A nanobody against MoaE from the SAR202 cluster

The target was MoaE, a molybdenum cofactor biosynthesis protein from the SAR202 cluster, and the binder was a 125-residue nanobody. All structures and binding changes described here were predicted by computation, not observed.

Target sequence: MGNPRIIITTEPLDTDSVTKLVKSTGNGSVVTFEGTTRDETNGRKVLRLEYEAYPEMAEKTFQQIFDEVWGRWELDNVAVAHRIGRLELGETSLLVAVAAPHRAEAFSITMYVVERIKEIVPIWKKEFFEDGSVWVGNAGSTPQNQTT

Starting nanobody: DVQLVESGGGLVNPGGSLRLSCAASGRSLSDLSTGWFRQAPGKEREFVVAIGYNGSTVDAVSLEGRFTISRDNAKNTVYLQINSLRPEDTAVYYCASRPFKRGLSLEDESYYDYWGQGTLVTVSS

The two are predicted to dock like this:
Amino acid sequence: MGNPRIIITTEPLDTDSVTKLVKSTGNGSVVTFEGTTRDETNGRKVLRLEYEAYPEMAEKTFQQIFDEVWGRWELDNVAVAHRIGRLELGETSLLVAVAAPHRAEAFSITMYVVERIKEIVPIWKKEFFEDGSVWVGNAGSTPQNQTT
Amino acid sequence: DVQLVESGGGLVNPGGSLRLSCAASGRSLSDLSTGWFRQAPGKEREFVVAIGYNGSTVDAVSLEGRFTISRDNAKNTVYLQINSLRPEDTAVYYCASRPFKRGLSLEDESYYDYWGQGTLVTVSS
Repeated sequence: MGNPRIIITTEPLDTDSVTKLVKSTGNGSVVTFEGTTRDETNGRKVLRLEYEAYPEMAEKTFQQIFDEVWGRWELDNVAVAHRIGRLELGETSLLVAVAAPHRAEAFSITMYVVERIKEIVPIWKKEFFEDGSVWVGNAGSTPQNQTT
Repeated sequence: DVQLVESGGGLVNPGGSLRLSCAASGRSLSDLSTGWFRQAPGKEREFVVAIGYNGSTVDAVSLEGRFTISRDNAKNTVYLQINSLRPEDTAVYYCASRPFKRGLSLEDESYYDYWGQGTLVTVSS
């Protein structure tokens, strides 16, 4: 059910399988973006991360971004995968793959999709810091306040 | 093999509205993607709004949604509705069209094959 190019999963993301979803002989370029988890936020050490989503709303919002890409570039060779649940530091939380006829468009569309995901997709993360504190925010945001 | 003729330009007051027309011949606009561009004196031509061959639309974010495109397939005509006109909207407005070209931005004028001669819109200051 749903768009096979929109993947929300608790399993580790597979870059090759997501990239394969968009490849076609009509497109001469493919760009794949990996969003990975970092071990530091605002100078504080992150021990672990968790991602949560309301899957139906997240899927609708990803589809809205795909509709925007179609409206601007008349292209549907776009795929996205977001991992939810517990992630180890350095693991991939987000994949975006775009195939386009030429490299300039492939890069531009990839950047557009990544930025739009950060703006509107309702996936949030918890960052667990070594001092015992926990911060909760949108998947693309960082804590606004720093404390020792 | 496609001819585009713009009409509807003229002198208008600030805050007013204007509808431009782009009549096509030689090919059905339902098989093409069509856009509006404008060029103010001394400036580069810039993207305004476009409609894809399937009817999806895209507009320039900087124009704050004041420009709306529509297509009438029976008349083979594309329209540009301009609302809340400002002196900065004074420009020659061009209609342009192209065949479907997957992956090529509708905002990039270099991807358009057919161009009208333009119609002047002047907004009094």

The site centred on the end of a target helix bearing Trp70, Gly71, Arg72 and Trp73, and on the following loop, which begins at Glu74. Glu105 lay on another helix. The nanobody met this surface mainly through its second and third binding loops, CDR2 and CDR3. Numbering is sequential along each chain rather than by an antibody scheme. Each step mutated the template, meaning the best design up to that point.

Step 1. The predicted outcome of mutating tyrosine 53 to isoleucine, in CDR2, was a gain in binding. Both residues hydrogen-bonded to the target's Glu74 through the backbone, so the contacts did not explain the gain. The variant with Ile53 became the template.

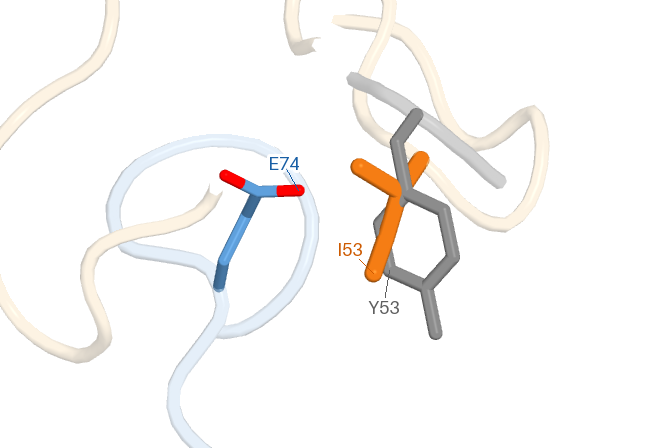
Tyrosine 53 to isoleucine beside Glu74, with the old side chain gray, the new one orange and the target's residues blue. Throughout, dashed lines are the polar contacts of just the one model drawn; only those that persist from model to model count as bonds in the text.

Step 2. Our model estimated that asparagine 54 to threonine, valine 58 to leucine and tyrosine 111 to asparagine together greatly diminished binding. In the template's CDR2, Asn54 had hydrogen-bonded to and rested against the target's Trp70, while Val58 lay on Gly71 and Arg72. Tyr111, in CDR3, had only grazed Glu105. The variant could not be placed reliably, so no single mutation could be blamed, and none was kept.

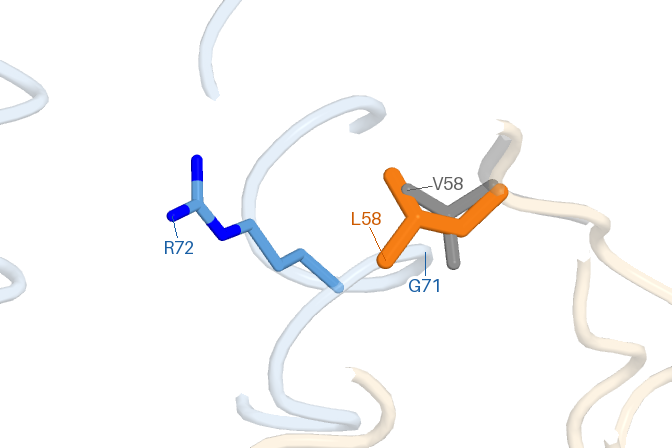
Valine 58 to leucine near the target's Gly71 and Arg72, with the variant laid onto the template's pose.

Step 3. From what the model said, serine 33 to threonine, isoleucine 53 back to tyrosine and glycine 55 to aspartate likely weakened binding severely. No dependable pose emerged. Ser33, in CDR1, had hydrogen-bonded to the target's Glu74, as had the backbone of Ile53, while Gly55 had no steady contact. Since the starting design had docked with Tyr53, suspicion fell more on the other mutations. The template stood.

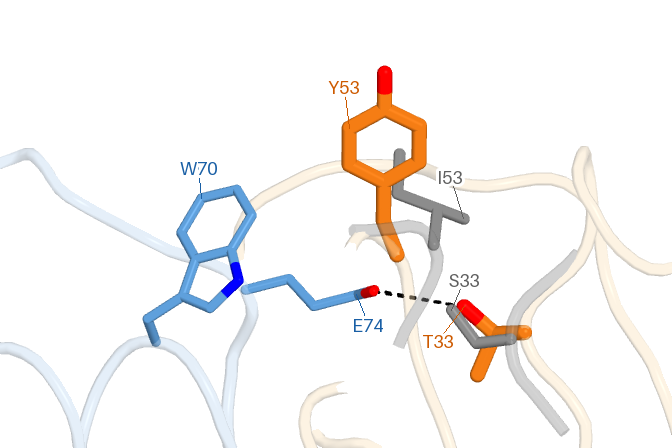
Isoleucine 53 to tyrosine and serine 33 to threonine, shown with the target's Trp70 and Glu74.

Step 4. The variant with serine 56 to alanine, leucine 104 to glycine and glutamate 107 to isoleucine was predicted to bind far worse, and was dropped. Ser56 had merely brushed the target's Trp70 and Gly71, but in CDR3 Leu104 had leaned on Glu105 and Glu107 had formed a salt bridge with Arg72. Removing both a packing side chain and a charge pair could account for the loss, though the variant's pose was too uncertain to show this.

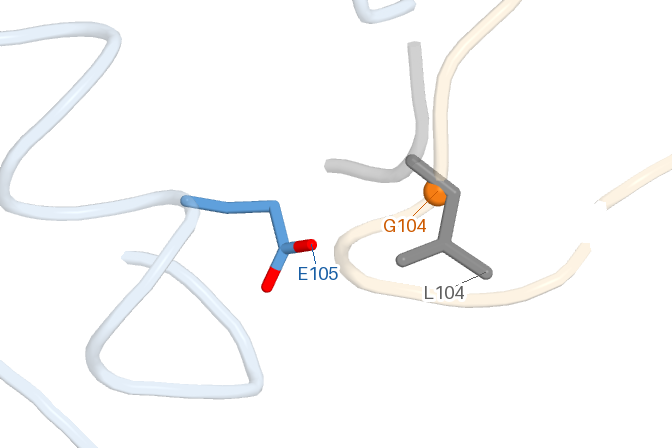
Leucine 104 to glycine near the target's Glu105, with the variant superimposed on the template's pose.

Step 5. Grafting serine 33 to asparagine onto the template sharply loosened its predicted grip. This mutation alone left the model unable to settle on a pose. Asparagine can also donate a hydrogen bond, so the link to the target's Glu74 probably depended on the small size and exact reach of serine. Ser33 stayed.

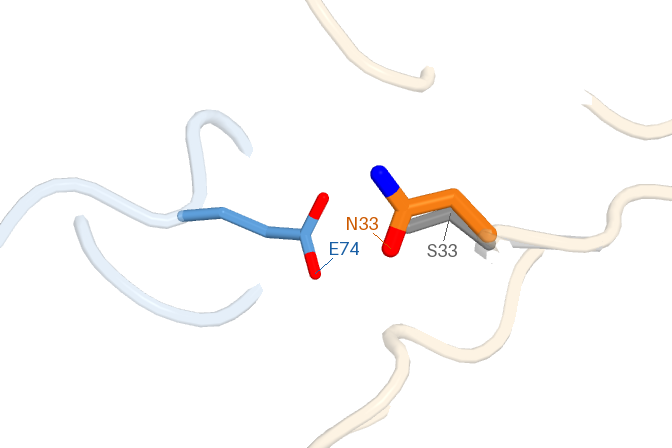
Serine 33 to asparagine beside the target's Glu74, with the variant laid onto the template's pose.

Step 6. The computed outcome of isoleucine 53 to tryptophan was a large loss of binding. The backbone bond to the target's Glu74 survived, but the binder's Arg102, in CDR3, lost its hydrogen bond to the target's Asn27. With isoleucine ahead of tyrosine and well ahead of tryptophan, bulky rings here may have disturbed the surrounding loops. Ile53 was retained.

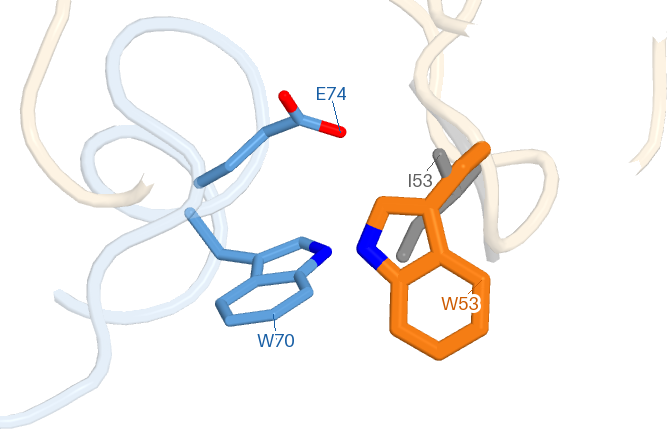
Isoleucine 53 to tryptophan, shown with the target's Trp70 and Glu74.

Step 7. Our model estimated that valine 58 to tryptophan boosted binding. Valine had covered the target's Gly71 and Arg72; tryptophan kept both and also reached Glu68. A glycine leaves a helix surface open, and a broad indole ring plausibly suited that opening and the long arginine beside it. Trp58 joined Ile53 in the template.

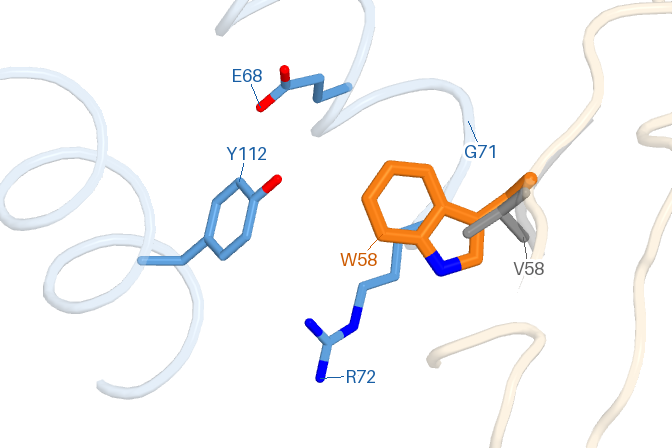
Valine 58 to tryptophan, shown with the target's Glu68, Gly71, Arg72 and Tyr112.

Step 8. According to the model, isoleucine 53 to tryptophan, tryptophan 58 back to valine and leucine 104 to glycine likely diminished binding greatly. This set repeated the mutation of step 6, undid step 7 and removed the side chain that had met the target's Glu105. No credible complex was found, and the template was unchanged.

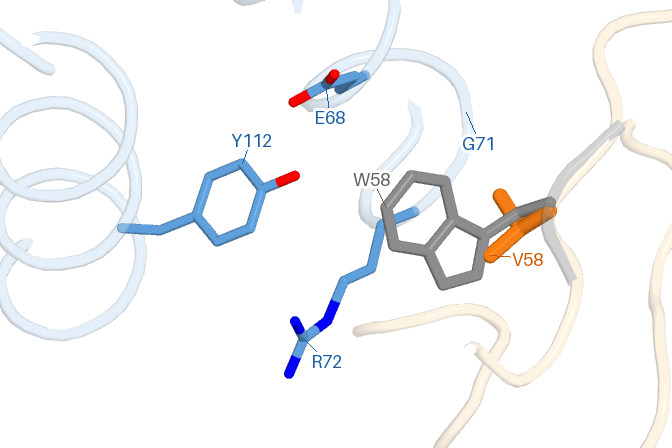
Tryptophan 58 to valine near the target's Glu68, Gly71, Arg72 and Tyr112, with the variant placed on the template's pose.

Step 9. The glutamate 107 to aspartate variant bound worse in the prediction. Aspartate kept the salt bridge with the target's Arg72 but no longer packed against it, although the binder's Leu106 now did. Charge alone was apparently not enough: glutamate's extra methylene probably let it lie along the arginine as well as pair with it. Glu107 stayed.

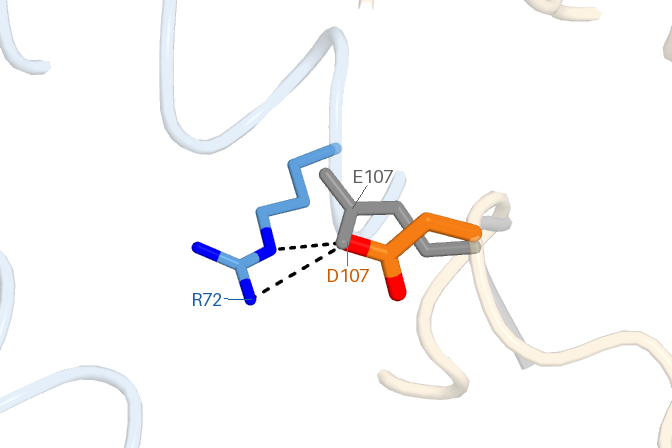
Glutamate 107 to aspartate beside the target's Arg72.

Step 10. Adding serine 56 to valine, tryptophan 58 to valine and leucine 104 to glycine greatly loosened the template's modelled grip. Ser56, which in this template hydrogen-bonded to the target's Trp70, gave way to a valine resting on Gly71. Val58 reached only Arg72, and Gly104 left Glu105, just skimming Arg72 and Trp73. The binder's Lys101 gained a backbone bond to Glu74, but hydrogen bonds from Ile53 to Glu74, Asn54 to Trp70 and Arg102 to Asn27 vanished. The damage was too widespread to assign to one mutation, and all were discarded.

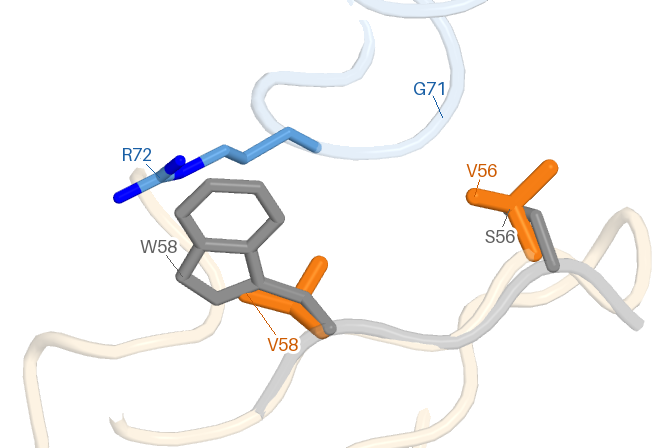
Tryptophan 58 to valine and serine 56 to valine near the target's Gly71 and Arg72, with the old binder laid onto the new pose.

Step 11. The predicted outcome of serine 33 to phenylalanine, glycine 103 to proline and leucine 104 to isoleucine was a steep loss of binding, with no trustworthy pose. Phenylalanine could not replace the serine's hydrogen bond to the target's Glu74. Gly103 had paired backbone to backbone with Trp73, and proline, with its rigid ring and missing amide hydrogen, may have broken that pairing. The effect of isoleucine, replacing the leucine against Glu105, could not be separated. The template stood.

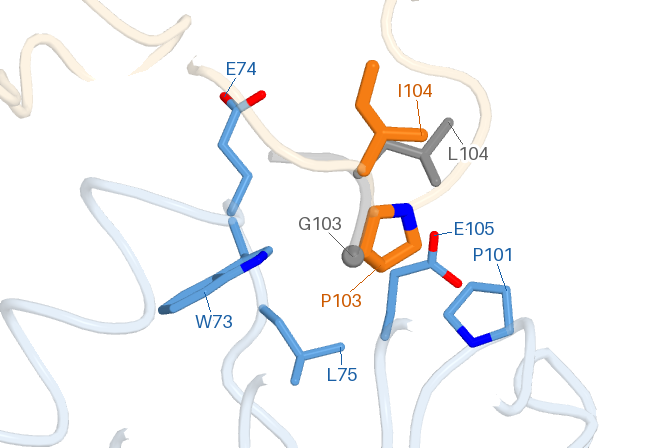
Glycine 103 to proline and leucine 104 to isoleucine with the target's Trp73, Glu74, Leu75, Pro101 and Glu105, the variant laid onto the template's pose.

Step 12. Our model estimated that isoleucine 53 to tryptophan, tryptophan 58 to valine and serine 105 to proline greatly reduced binding, and it could not position the variant with confidence. The CDR2 changes were already unfavourable individually. Ser105 had lain against the target's Trp73, between CDR3 residues whose backbones bonded to the target, so proline may have added strain. Nothing was carried forward.

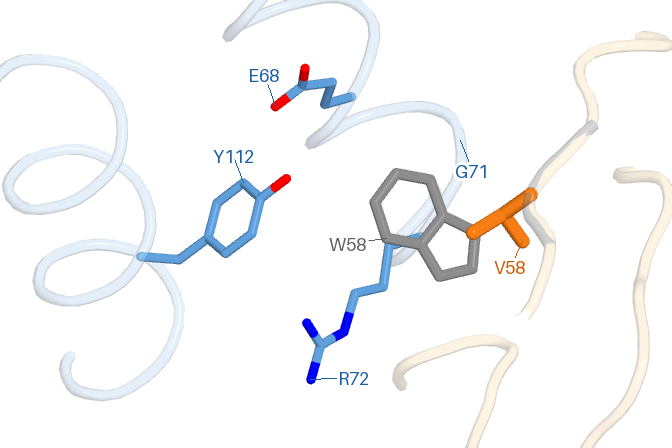
Tryptophan 58 to valine near the target's Glu68, Gly71, Arg72 and Tyr112, with the variant overlaid on the template's pose.

Step 13. From what the model said, asparagine 54 to valine likely cost a great deal of binding. Valine still touched the target's Trp70 but could not hydrogen-bond to it. The binder's Trp58 also came off Gly71, and its Arg102 lost bonds to Asn27 and the backbone of Gly26. The asparagine's bond therefore seemed to help seat the whole interface, which may also bear on step 2. Asn54 was kept.

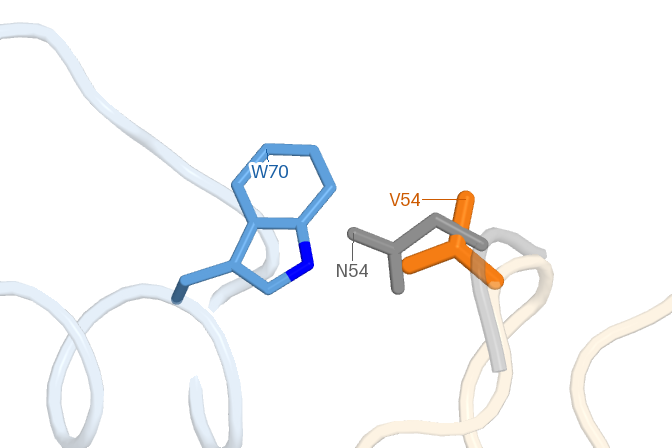
Asparagine 54 to valine beside the target's Trp70.

Step 14. The variant with isoleucine 53 to valine, serine 56 to tryptophan and leucine 106 to valine was expected to bind far worse. The pose shifted. Val53 hardly reached the target's Glu74, and Trp56 lay against Asp67 and Trp70 without the serine's hydrogen bond. Val106 kept the backbone bond to Arg72 but packed there instead of on Glu74. The binder's Ser105 left Trp73, and its Arg102 lost bonds to Gly26 and Asn27. The new packing apparently did not repay these losses, and the template remained.

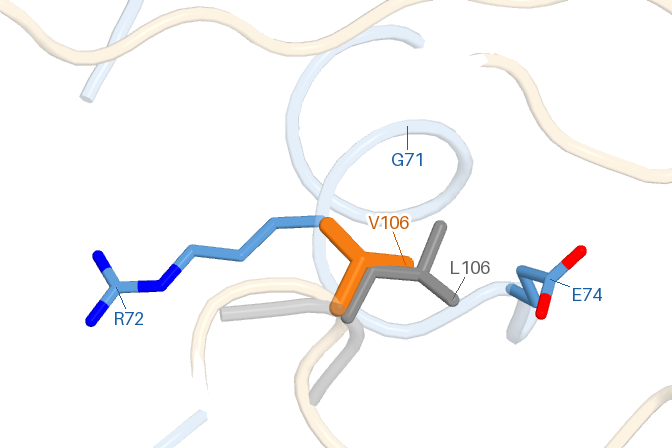
Leucine 106 to valine, shown with the target's Gly71, Arg72 and Glu74.

Step 15. Grafting phenylalanine 100 to leucine, leucine 104 to phenylalanine and tyrosine 111 to asparagine onto the template improved its predicted grip. Phe104 extended the contact with the target's Glu105 to Pro101 and His102, whose rings are natural partners for an aromatic side chain. Leu100 stayed on Glu74 but gave up Trp70, and the binder's Arg102 moved onto Trp70, leaving Gly26, Asn27 and Leu75. Asn111 made no steady contact, whereas Tyr111 had hydrogen-bonded to Glu105 in this template. The wider reach of Phe104 was a plausible source of the gain, but no variant isolated it. All three mutations entered the template.

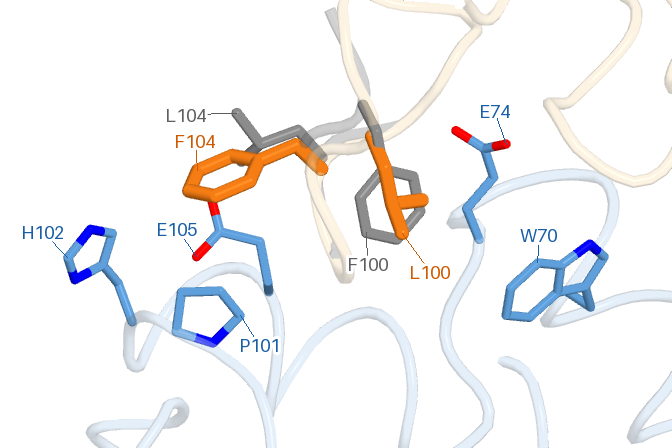
Leucine 104 to phenylalanine and phenylalanine 100 to leucine, shown with the target's Trp70, Glu74, Pro101, His102 and Glu105.

Step 16. The modelled outcome of serine 105 to valine was a loss of binding. Serine now only brushed the target's Arg72 and Trp73, while valine packed against both, so the contacts did not explain the result. A branched side chain may have suited this stretch of CDR3 backbone poorly. Ser105 was retained.

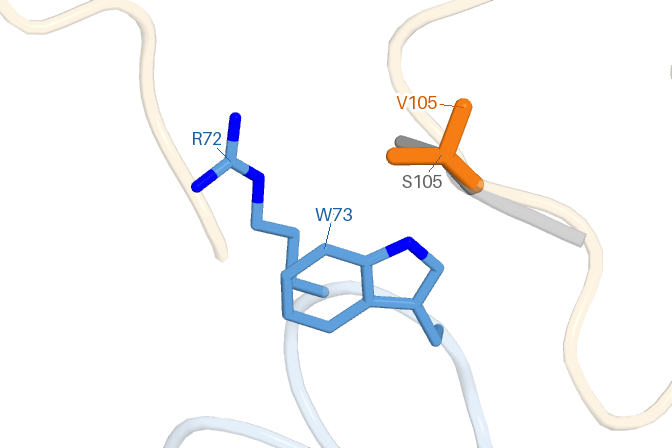
Serine 105 to valine beside the target's Arg72 and Trp73.

The best design overall was the template from step 15, carrying Ile53, Trp58, Leu100, Phe104 and Asn111. It was predicted to bind far better than the starting nanobody, with a confidently modelled interface.

Final nanobody: DVQLVESGGGLVNPGGSLRLSCAASGRSLSDLSTGWFRQAPGKEREFVVAIGINGSTWDAVSLEGRFTISRDNAKNTVYLQINSLRPEDTAVYYCASRPLKRGFSLEDESNYDYWGQGTLVTVSS

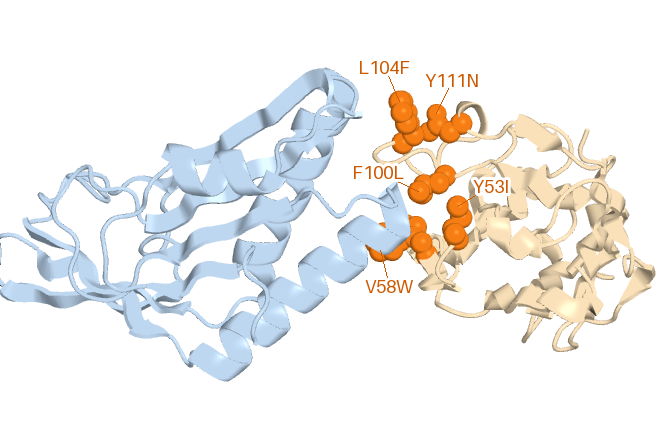
The final complex, with the target pale blue, the binder pale orange and the side chains that differ from the start as orange spheres.

The predictions favoured a binder built around the target's Trp70 to Glu74 stretch. Glu74 was held by a small hydroxyl at binder position 33, the backbone at 53 and a salt bridge from Arg98, with Leu100 and Leu106 packed against it. Trp70 took hydrogen bonds from Asn54 and Ser56. The backbones of Gly103 and Leu106 paired with the target's Trp73 and Arg72, and Arg72 was better served by glutamate at 107 than by aspartate. In the final design, the binder's Arg102 lay on Trp70 and formed a salt bridge with Asp76; its earlier bonds to Gly26 and Asn27 proved dispensable.

Around that core, the predictions favoured isoleucine at 53, tryptophan at 58 over the target's Glu68, Gly71 and Arg72, and, as part of a combined change, phenylalanine at 104 against Pro101, His102 and Glu105. On single mutations, they argued against asparagine at 33, tryptophan at 53, valine at 54 or 105, and a shorter acid at 107. On weaker evidence from combined mutations, they also disfavoured other enlargements at 33, replacing Ser56, glycine at 104, and proline at 103 or 105.